Scientist: An arginine juts from a strand of our target, an SRPBCC domain-containing protein from a Flavobacteriales bacterium, and a 93-residue minibinder lies against it.

The target: MKGPETTVRRMVVIKAPQEAVWKTLIEHGLASLHLLNEEGYKPLKEGSTHVWHGPEDPNKAPLVKAHVTVVAAPRRIALMAYDHSTGLPDQPENYTSVDLQLAAEEDGRTLVTVEQGDFAAFQQGTKLAREAGNDWVEALIRLREQVEHEAAA

The starting binder: MKKRRPLTEEEKEKLEKIIKRLEELGQKHAVLQLELLIETAAAPDFPNFPDSEKAIRFIIDELEKALKKSEGGKSEEVDFDDIIKKIFDAIFP

Folding the sequences together gives this model.
Amino acid sequence: MKGPETTVRRMVVIKAPQEAVWKTLIEHGLASLHLLNEEGYKPLKEGSTHVWHGPEDPNKAPLVKAHVTVVAAPRRIALMAYDHSTGLPDQPENYTSVDLQLAAEEDGRTLVTVEQGDFAAFQQGTKLAREAGNDWVEALIRLREQVEHEAAA
Amino acid sequence: MKKRRPLTEEEKEKLEKIIKRLEELGQKHAVLQLELLIETAAAPDFPNFPDSEKAIRFIIDELEKALKKSEGGKSEEVDFDDIIKKIFDAIFP
């Protein structure tokens, strides 16, 4: 059961068409929005697994593992994410769902909505949800700036 | 109908004034955060507020209070980035 206090939702409006936002998401990948690195190029495809690590870690120890569940161009990416920094074992119950959706608005703008959860089963789930929400604010700012910079050029 | 609700003209006027004031204070990152906060709060569901209108009013009230404090010679005590994070936490824990 989801509770609003343990599920993250963040939204941004980007002054660019949906297809331009989608292109940026796919080409830059989700790791870079979180200032993380991914080894080699790997396209976001349904069923793919992505491992992200810290940009300064010489051993490239895994930090986030993501299983992509939906890629519905140009409107939706969904995945299951595991964050090694929680200290919890890499087991299915310690993953959260991430759902990122694009919707075209009037005036050639795009609404981006991300939802992540459910943190309810986690010890300190409210704290984890707040941290994820704050991280998504910065990630969505980076996405908007990248897309709008490219559109202005 | 799952889109953000349109802001009222009163809400737009107040938020635009707040944004302009933050820009005049050089608070560029706070403005970026506030824009996301507004868009997120325009959605229909909130855990700690009865509706989007109440959430937007809370945002306006907290930022007007902070701006008044900054204008009253206490600008070093006002961290707008932190205030906006706390507003996020209050609306979306």
């Amino acid at each position: 059961m989801k509770g609003p206090e343990t599920t993250v939702r963040r939204m941004v409006v980007i002054k660019a068409p949906q297809e331009a936002v989608w292109k940026t998401l796919i080409e830059h990948g989700l790791a870079s929005l979180h200032l993380l690195n991914e080894e080699g190029y790997k396209p976001l495809k349904e069923g793919s697994t992505h491992v992200w690590h810290g940009p300064e870690d010489p051993n490239k120890a895994p930090l986030v593992k993501a299983h992509v569940t939906v890629v519905a161009a140009p409107r939706r990416i969904a995945l299951m994410a595991y964050d090694h920094s929680t200290g919890l074992p890499d087991q299915p119950e310690n993953y959260t769902s991430v759902d990122l959706q694009l919707a075209a608005e009037e005036d050639g703008r795009t609404l981006v909505t991300v939802e992540q959860g459910d943190f309810a089963a986690f010890q300190q789930g409210t704290k984890l949800a707040r941290e994820a929400g704050n991280d998504w604010v910065e990630a969505l700012i980076r996405l908007r700036e990248q897309v709008e910079h490219e559109a202005a050029a | 109908m799952k889109k953000r609700r349109p802001l009222t003209e009163e809400e737009k006027e107040k938020l635009e004034k707040i944004i302009k004031r933050l820009e005049e204070l050089g608070q560029k990152h706070a403005v970026l955060q506030l824009e996301l906060l507004i868009e997120t709060a325009a959605a229909p569901d909130f855990p700690n507020f009865p509706d989007s209108e109440k959430a937007i009013r809370f945002i306006i009230d907290e930022l007007e209070k902070a701006l008044k404090k900054s204008e009253g010679g206490k600008s070093e005590e006002v961290d707008f980035d932190d205030i906006i994070k706390k507003i996020f936490d209050a609306i979306f824990p």

How does the binder sit?

Colleague: Its helices 2 and 4 both meet that arginine, R10, and helix 2 also covers the target's hydrophobic V12, V137, L140 and I141. Every structure and binding outcome here is computed, not measured. Each mutant is compared with the reference, the best design so far.

Scientist: What does L32Q do?

Colleague: The modelled interface improves. In helix 2, leucine packs against the target's I141. Glutamine keeps that contact and hydrogen bonds to the target's E145, probably suiting a spot where hydrophobic surface meets charge. The binder's P44 backbone also gains a bond to the target's R9. This mutant becomes the reference.

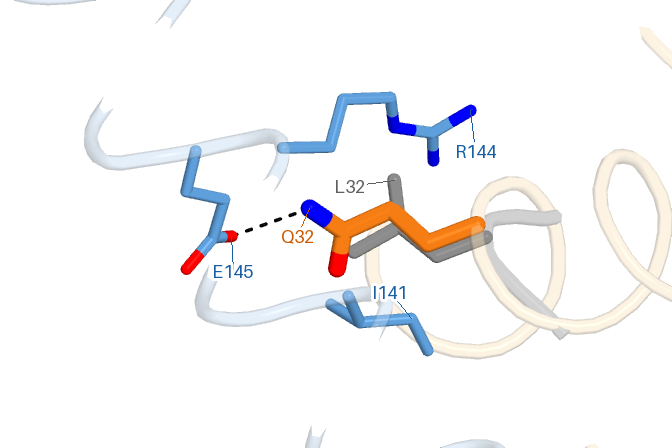
L32Q, with the old side chain in gray, the new in orange and target residues I141, R144 and E145 in blue. These views use one predicted model apiece and draw its polar contacts as dashes; some don't hold up in repeat predictions, and the text doesn't count them.

Scientist: And E35P/P47W?

Colleague: A large predicted loss. Position 35, in helix 2, gives up its salt bridge with the target's R144, and proline may also distort the helix. In the loop, P47 rests on the target's P4, whereas tryptophan finds no lasting partner. Either edit could be responsible.

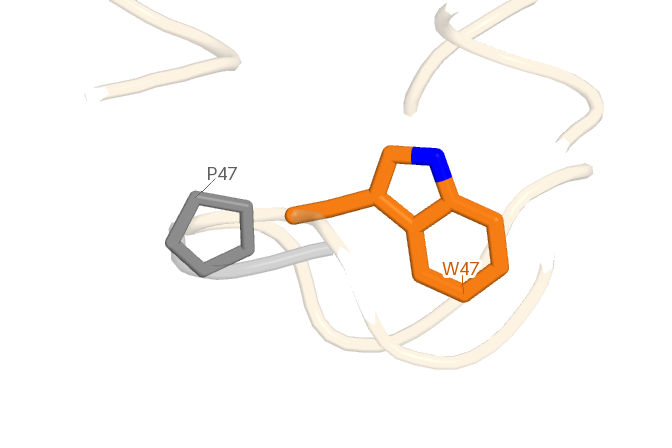
P47W, with the old binder laid onto the new pose and no target residue close enough to draw.

Scientist: What about H29Y?

Colleague: Predicted binding is reduced. This helix 2 histidine hydrogen bonds to the target's E138, while tyrosine leans on I141 instead. The added packing apparently does not repay the lost bond.

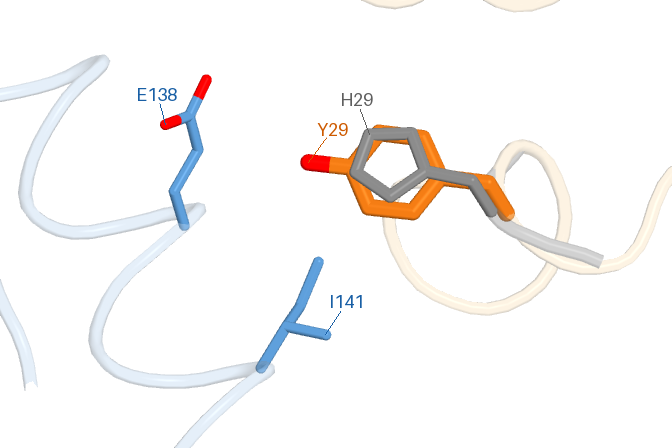
H29Y with target residues E138 and I141.

Scientist: How does Q33K/F88K fare?

Colleague: It scores far below the reference. Lysine 33, in helix 2, packs on the target's V137, which glutamine only grazes. In helix 4, F88 lies against the target's R10 and V137. Lysine there bonds to the target's N134, but leaves V137 and brings positive charge close to R10. Repulsion is plausible, though the edits are not separated.

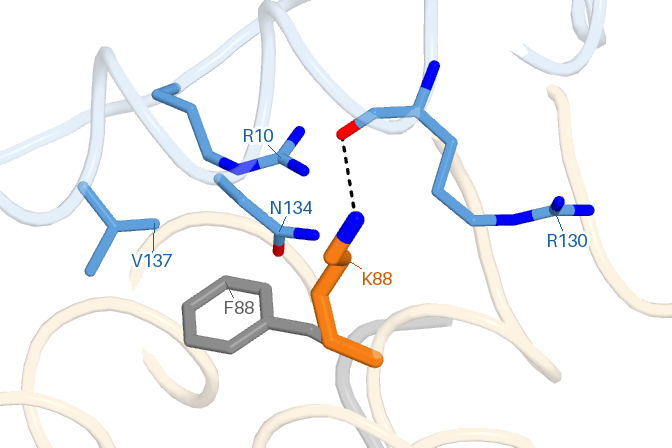
F88K with target residues R10, R130, N134 and V137.

Scientist: What happens with A43N/P93G?

Colleague: The modelled interface deteriorates sharply. Loop residue 43 touches the target's M11 as either alanine or asparagine. At the binder's C-terminus, P93 packs on the target's E5 and bonds through its backbone to R10; flexible glycine keeps almost none of this. The bond from P44 to the target's R9 goes too. The blame cannot be divided.

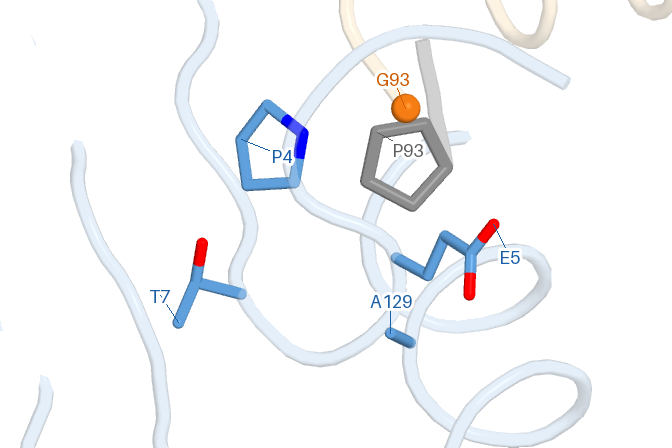
P93G with target residues P4, E5, T7 and A129.

Scientist: And T40F?

Colleague: Predicted binding is greatly reduced, and no reliable pose emerges. T40, in helix 2, packs on the target's R10 and hydrogen bonds to the backbone of its M11. Phenylalanine lacks the hydroxyl and is probably too bulky so close to the strand.

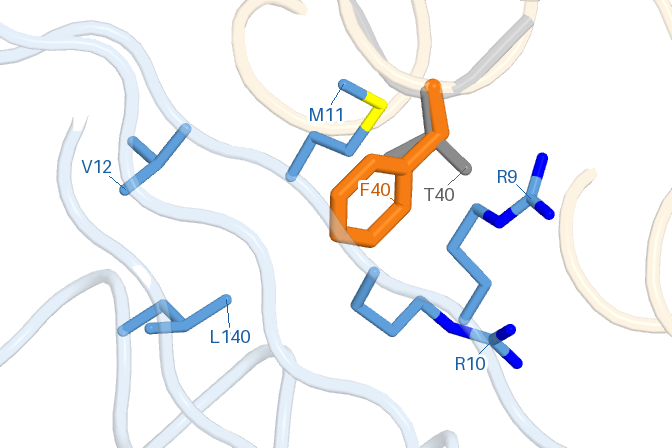
T40F laid onto the earlier design's pose, with target residues R9, R10, M11, V12 and L140.

Scientist: What does K2I do?

Colleague: Predicted binding is essentially unchanged. Lysine, in the N-terminal loop, sits near the target's like-charged R9, while isoleucine packs on R9 and M11. That looks favorable, so the contacts don't explain the tie. The reference keeps K2.

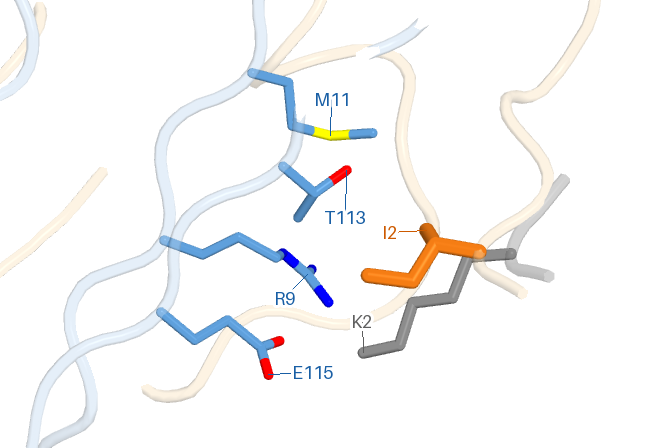
K2I with target residues R9, M11, T113 and E115.

Scientist: How about P93R?

Colleague: That brings a large predicted loss. Arginine only brushes the target's E5 and R130, giving up proline's packing and backbone bond, and the binder's P44 again loses its bond to R9. The long, positive side chain seems to find no replacement.

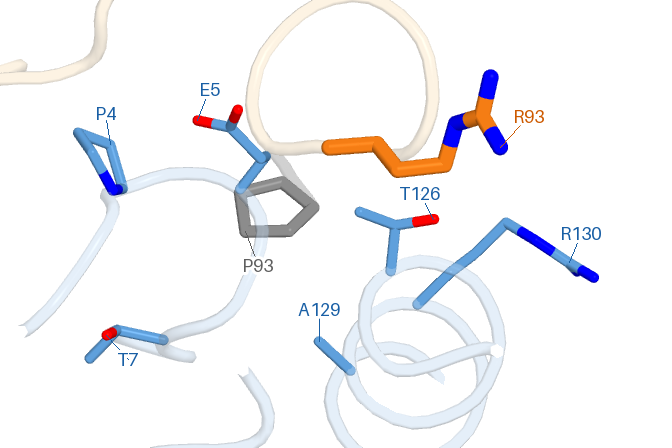
P93R with target residues P4, E5, T7, T126, A129 and R130.

Scientist: And E9K/P93Q?

Colleague: Predicted binding is improved. Binder position 9, in helix 1, has no steady contact with the target before or after. Glutamine 93 trades proline's contacts for hydrogen bonds to the backbone of the target's E5 and T7, plus packing on R130. That makes it the likelier cause, but neither edit is tested alone. Both enter the reference.

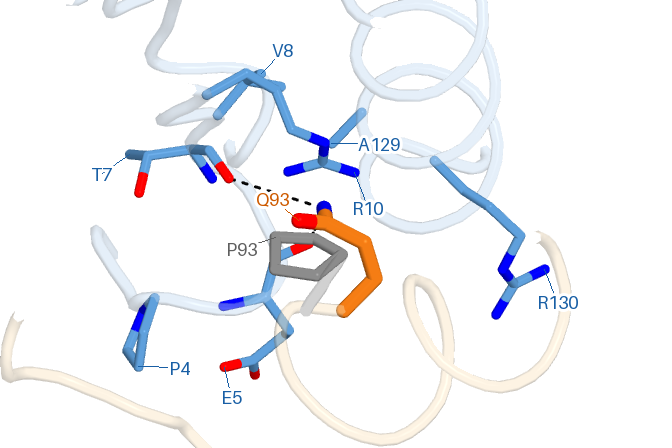
P93Q with target residues P4, E5, T7, V8, R10, A129 and R130.

Scientist: What comes of Q33W?

Colleague: The mutant scores far below the new reference. Glutamine hardly reaches the target, whereas tryptophan packs on its N134, V137, E138 and I141 and bonds to E138. Elsewhere, though, the binder's D45 loses a salt bridge with R9, its K85 leaves N134, and its Q93 loses the bond to T7. The ring may wedge the partners out of their fit.

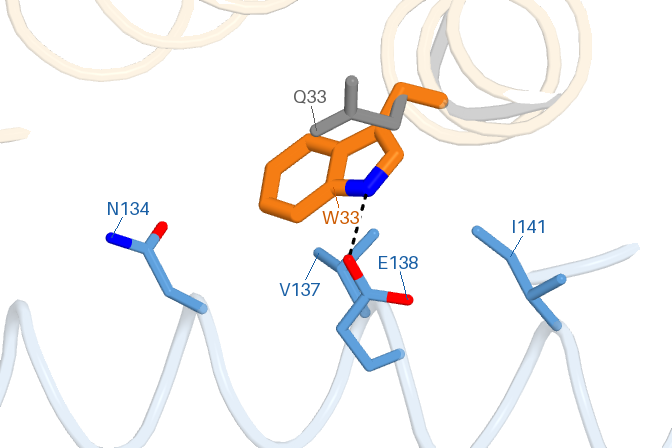
Q33W with target residues N134, V137, E138 and I141.

Scientist: And Q33E?

Colleague: The modelled interface deteriorates badly. Glutamate is about glutamine's size, but puts negative charge beside the target's E138, and the binder's K85 comes off N134. Repulsion is the likely reason. Even a lightly touching position can be demanding.

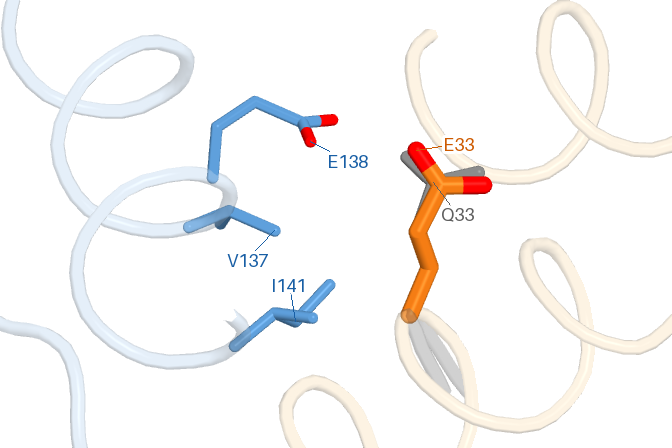
Q33E with target residues V137, E138 and I141.

Scientist: What about E35I/F92D?

Colleague: Predicted binding falls a long way. Isoleucine cannot keep the salt bridge with the target's R144. At the end of helix 4, aspartate forms one with the target's R10, which F92 only skims, but the binder's Q93 slips off R130. Both mutants lacking E35 lose heavily, suggesting its bridge matters, though each carries another edit.

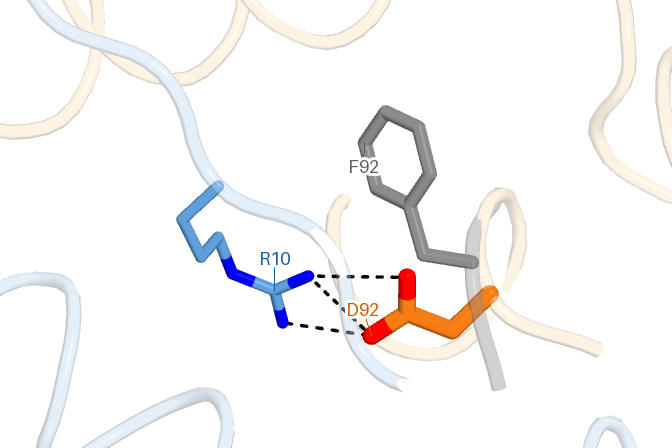
F92D with target residue R10.

Scientist: How does K2W/L36G do?

Colleague: A large predicted loss, with no trustworthy pose. K2 scarcely meets the target's R9, while L36, in helix 2, fills the patch of V12, V137, L140 and I141. Glycine would leave that patch bare and loosen the helix, so I suspect L36G, without being able to clear K2W.

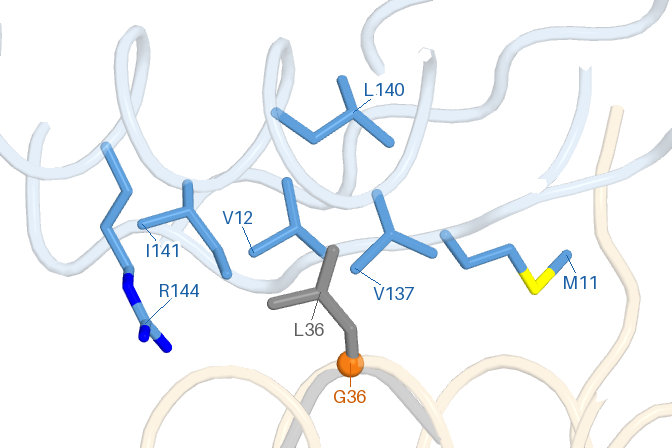
L36G laid onto the earlier design's pose, with target residues M11, V12, V137, L140, I141 and R144.

Scientist: And Q93E?

Colleague: It scores below the reference. Glutamate lacks the amide NH2 that can donate hydrogen bonds to backbone carbonyls, which probably explains the lost bonds to the target's E5 and T7. Packing on R130 fades too. The binder's A43 gains a backbone bond to R9, but its D45 loses the salt bridge there.

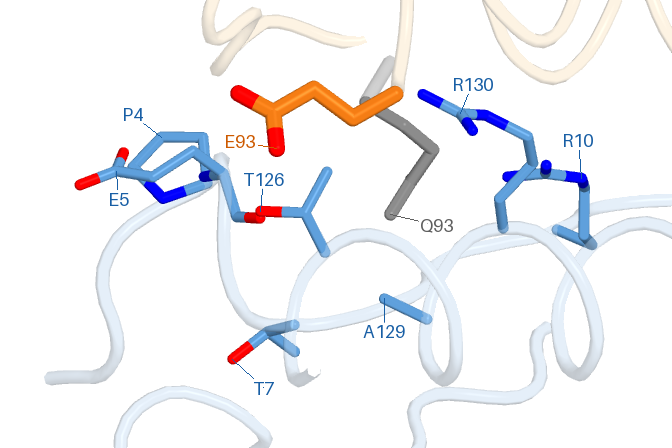
Q93E with target residues P4, E5, T7, R10, T126, A129 and R130.

Scientist: What does A43L do?

Colleague: Predicted binding is much reduced. Leucine keeps alanine's contact with the target's M11 and adds R9, yet the binder's distant Q93 loses its bond to T7. Perhaps a larger side chain nudges the binder out of place, which would also fit the mutant containing A43N.

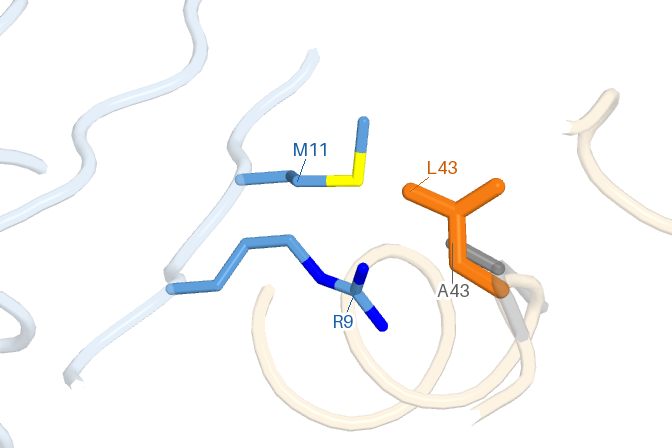
A43L with target residues R9 and M11.

Scientist: And Q32N/K85S?

Colleague: The modelled interface deteriorates severely. The shorter asparagine still touches the target's I141, but bonds to E138 instead of E145. In helix 4, serine largely gives up lysine's packing on the target's N134. The pose shifts: the binder's N-terminus gains contacts with E105 and E106, while its R4 leaves L111 and its T40 and A43 lose hold of M11. Either shortening could drive this.

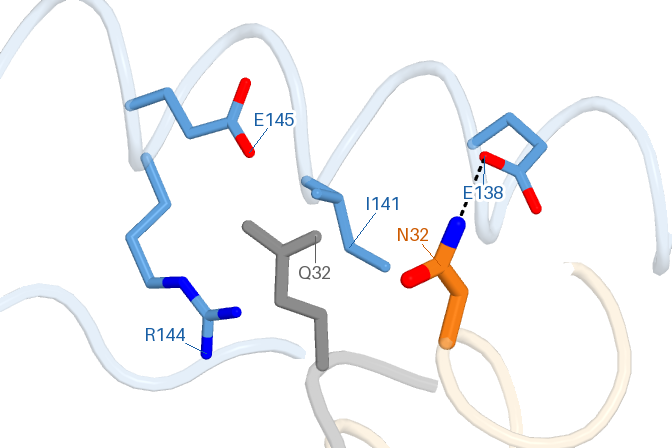
Q32N with target residues E138, I141, R144 and E145.

Scientist: What about F88L?

Colleague: A predicted loss. Leucine barely reaches the target's R10 and V137, where phenylalanine packs on both. The binder's T40 and A43 gain backbone bonds to R9, but its L36 leaves I141 and its D45 salt bridge breaks. A broad aromatic ring seems better at spanning the gap than either leucine or lysine.

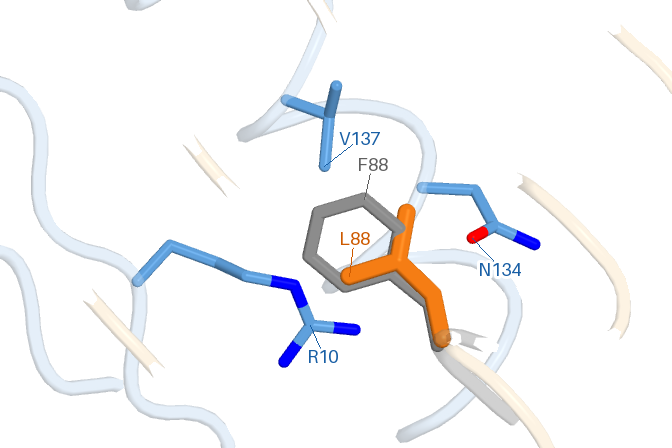
F88L with target residues R10, N134 and V137.

Scientist: Which design is best overall?

Colleague: E9K/L32Q/P93Q, which scores far above the start and has a confidently predicted interface.

Its sequence: MKKRRPLTKEEKEKLEKIIKRLEELGQKHAVQQLELLIETAAAPDFPNFPDSEKAIRFIIDELEKALKKSEGGKSEEVDFDDIIKKIFDAIFQ

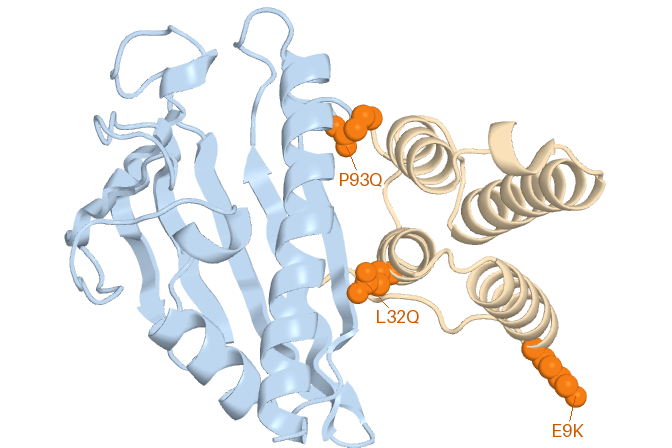
The final complex, with the target in pale blue, the binder in pale orange and side chains that differ from the start as orange spheres.

Scientist: So what does this target want from a binder?

Colleague: The predictions favor a hydrophobic center, with the binder's L36 on the target's V12, V137, L140 and I141, and aromatic F88 across R10 and V137. Beside it they favor a small hydroxyl-bearing residue, T40, bonding to the target's M11 backbone, and a small residue at 43.

Around the rim, they favor polar binder side chains of the right reach: H29 to the target's E138, Q32 to E145, Q93 to the backbone of E5 and T7, and probably E35 to R144. Salt bridges from the binder's R4, D45 and D89 to the target's E105, R9 and R130 complete the model, though no edit tests them directly.

They disfavor bulk at binder positions 33, 40 and 43, negative charge at 33, and either charge at 93. Extra contacts at one position bring no predicted gain here when they cost the fit elsewhere.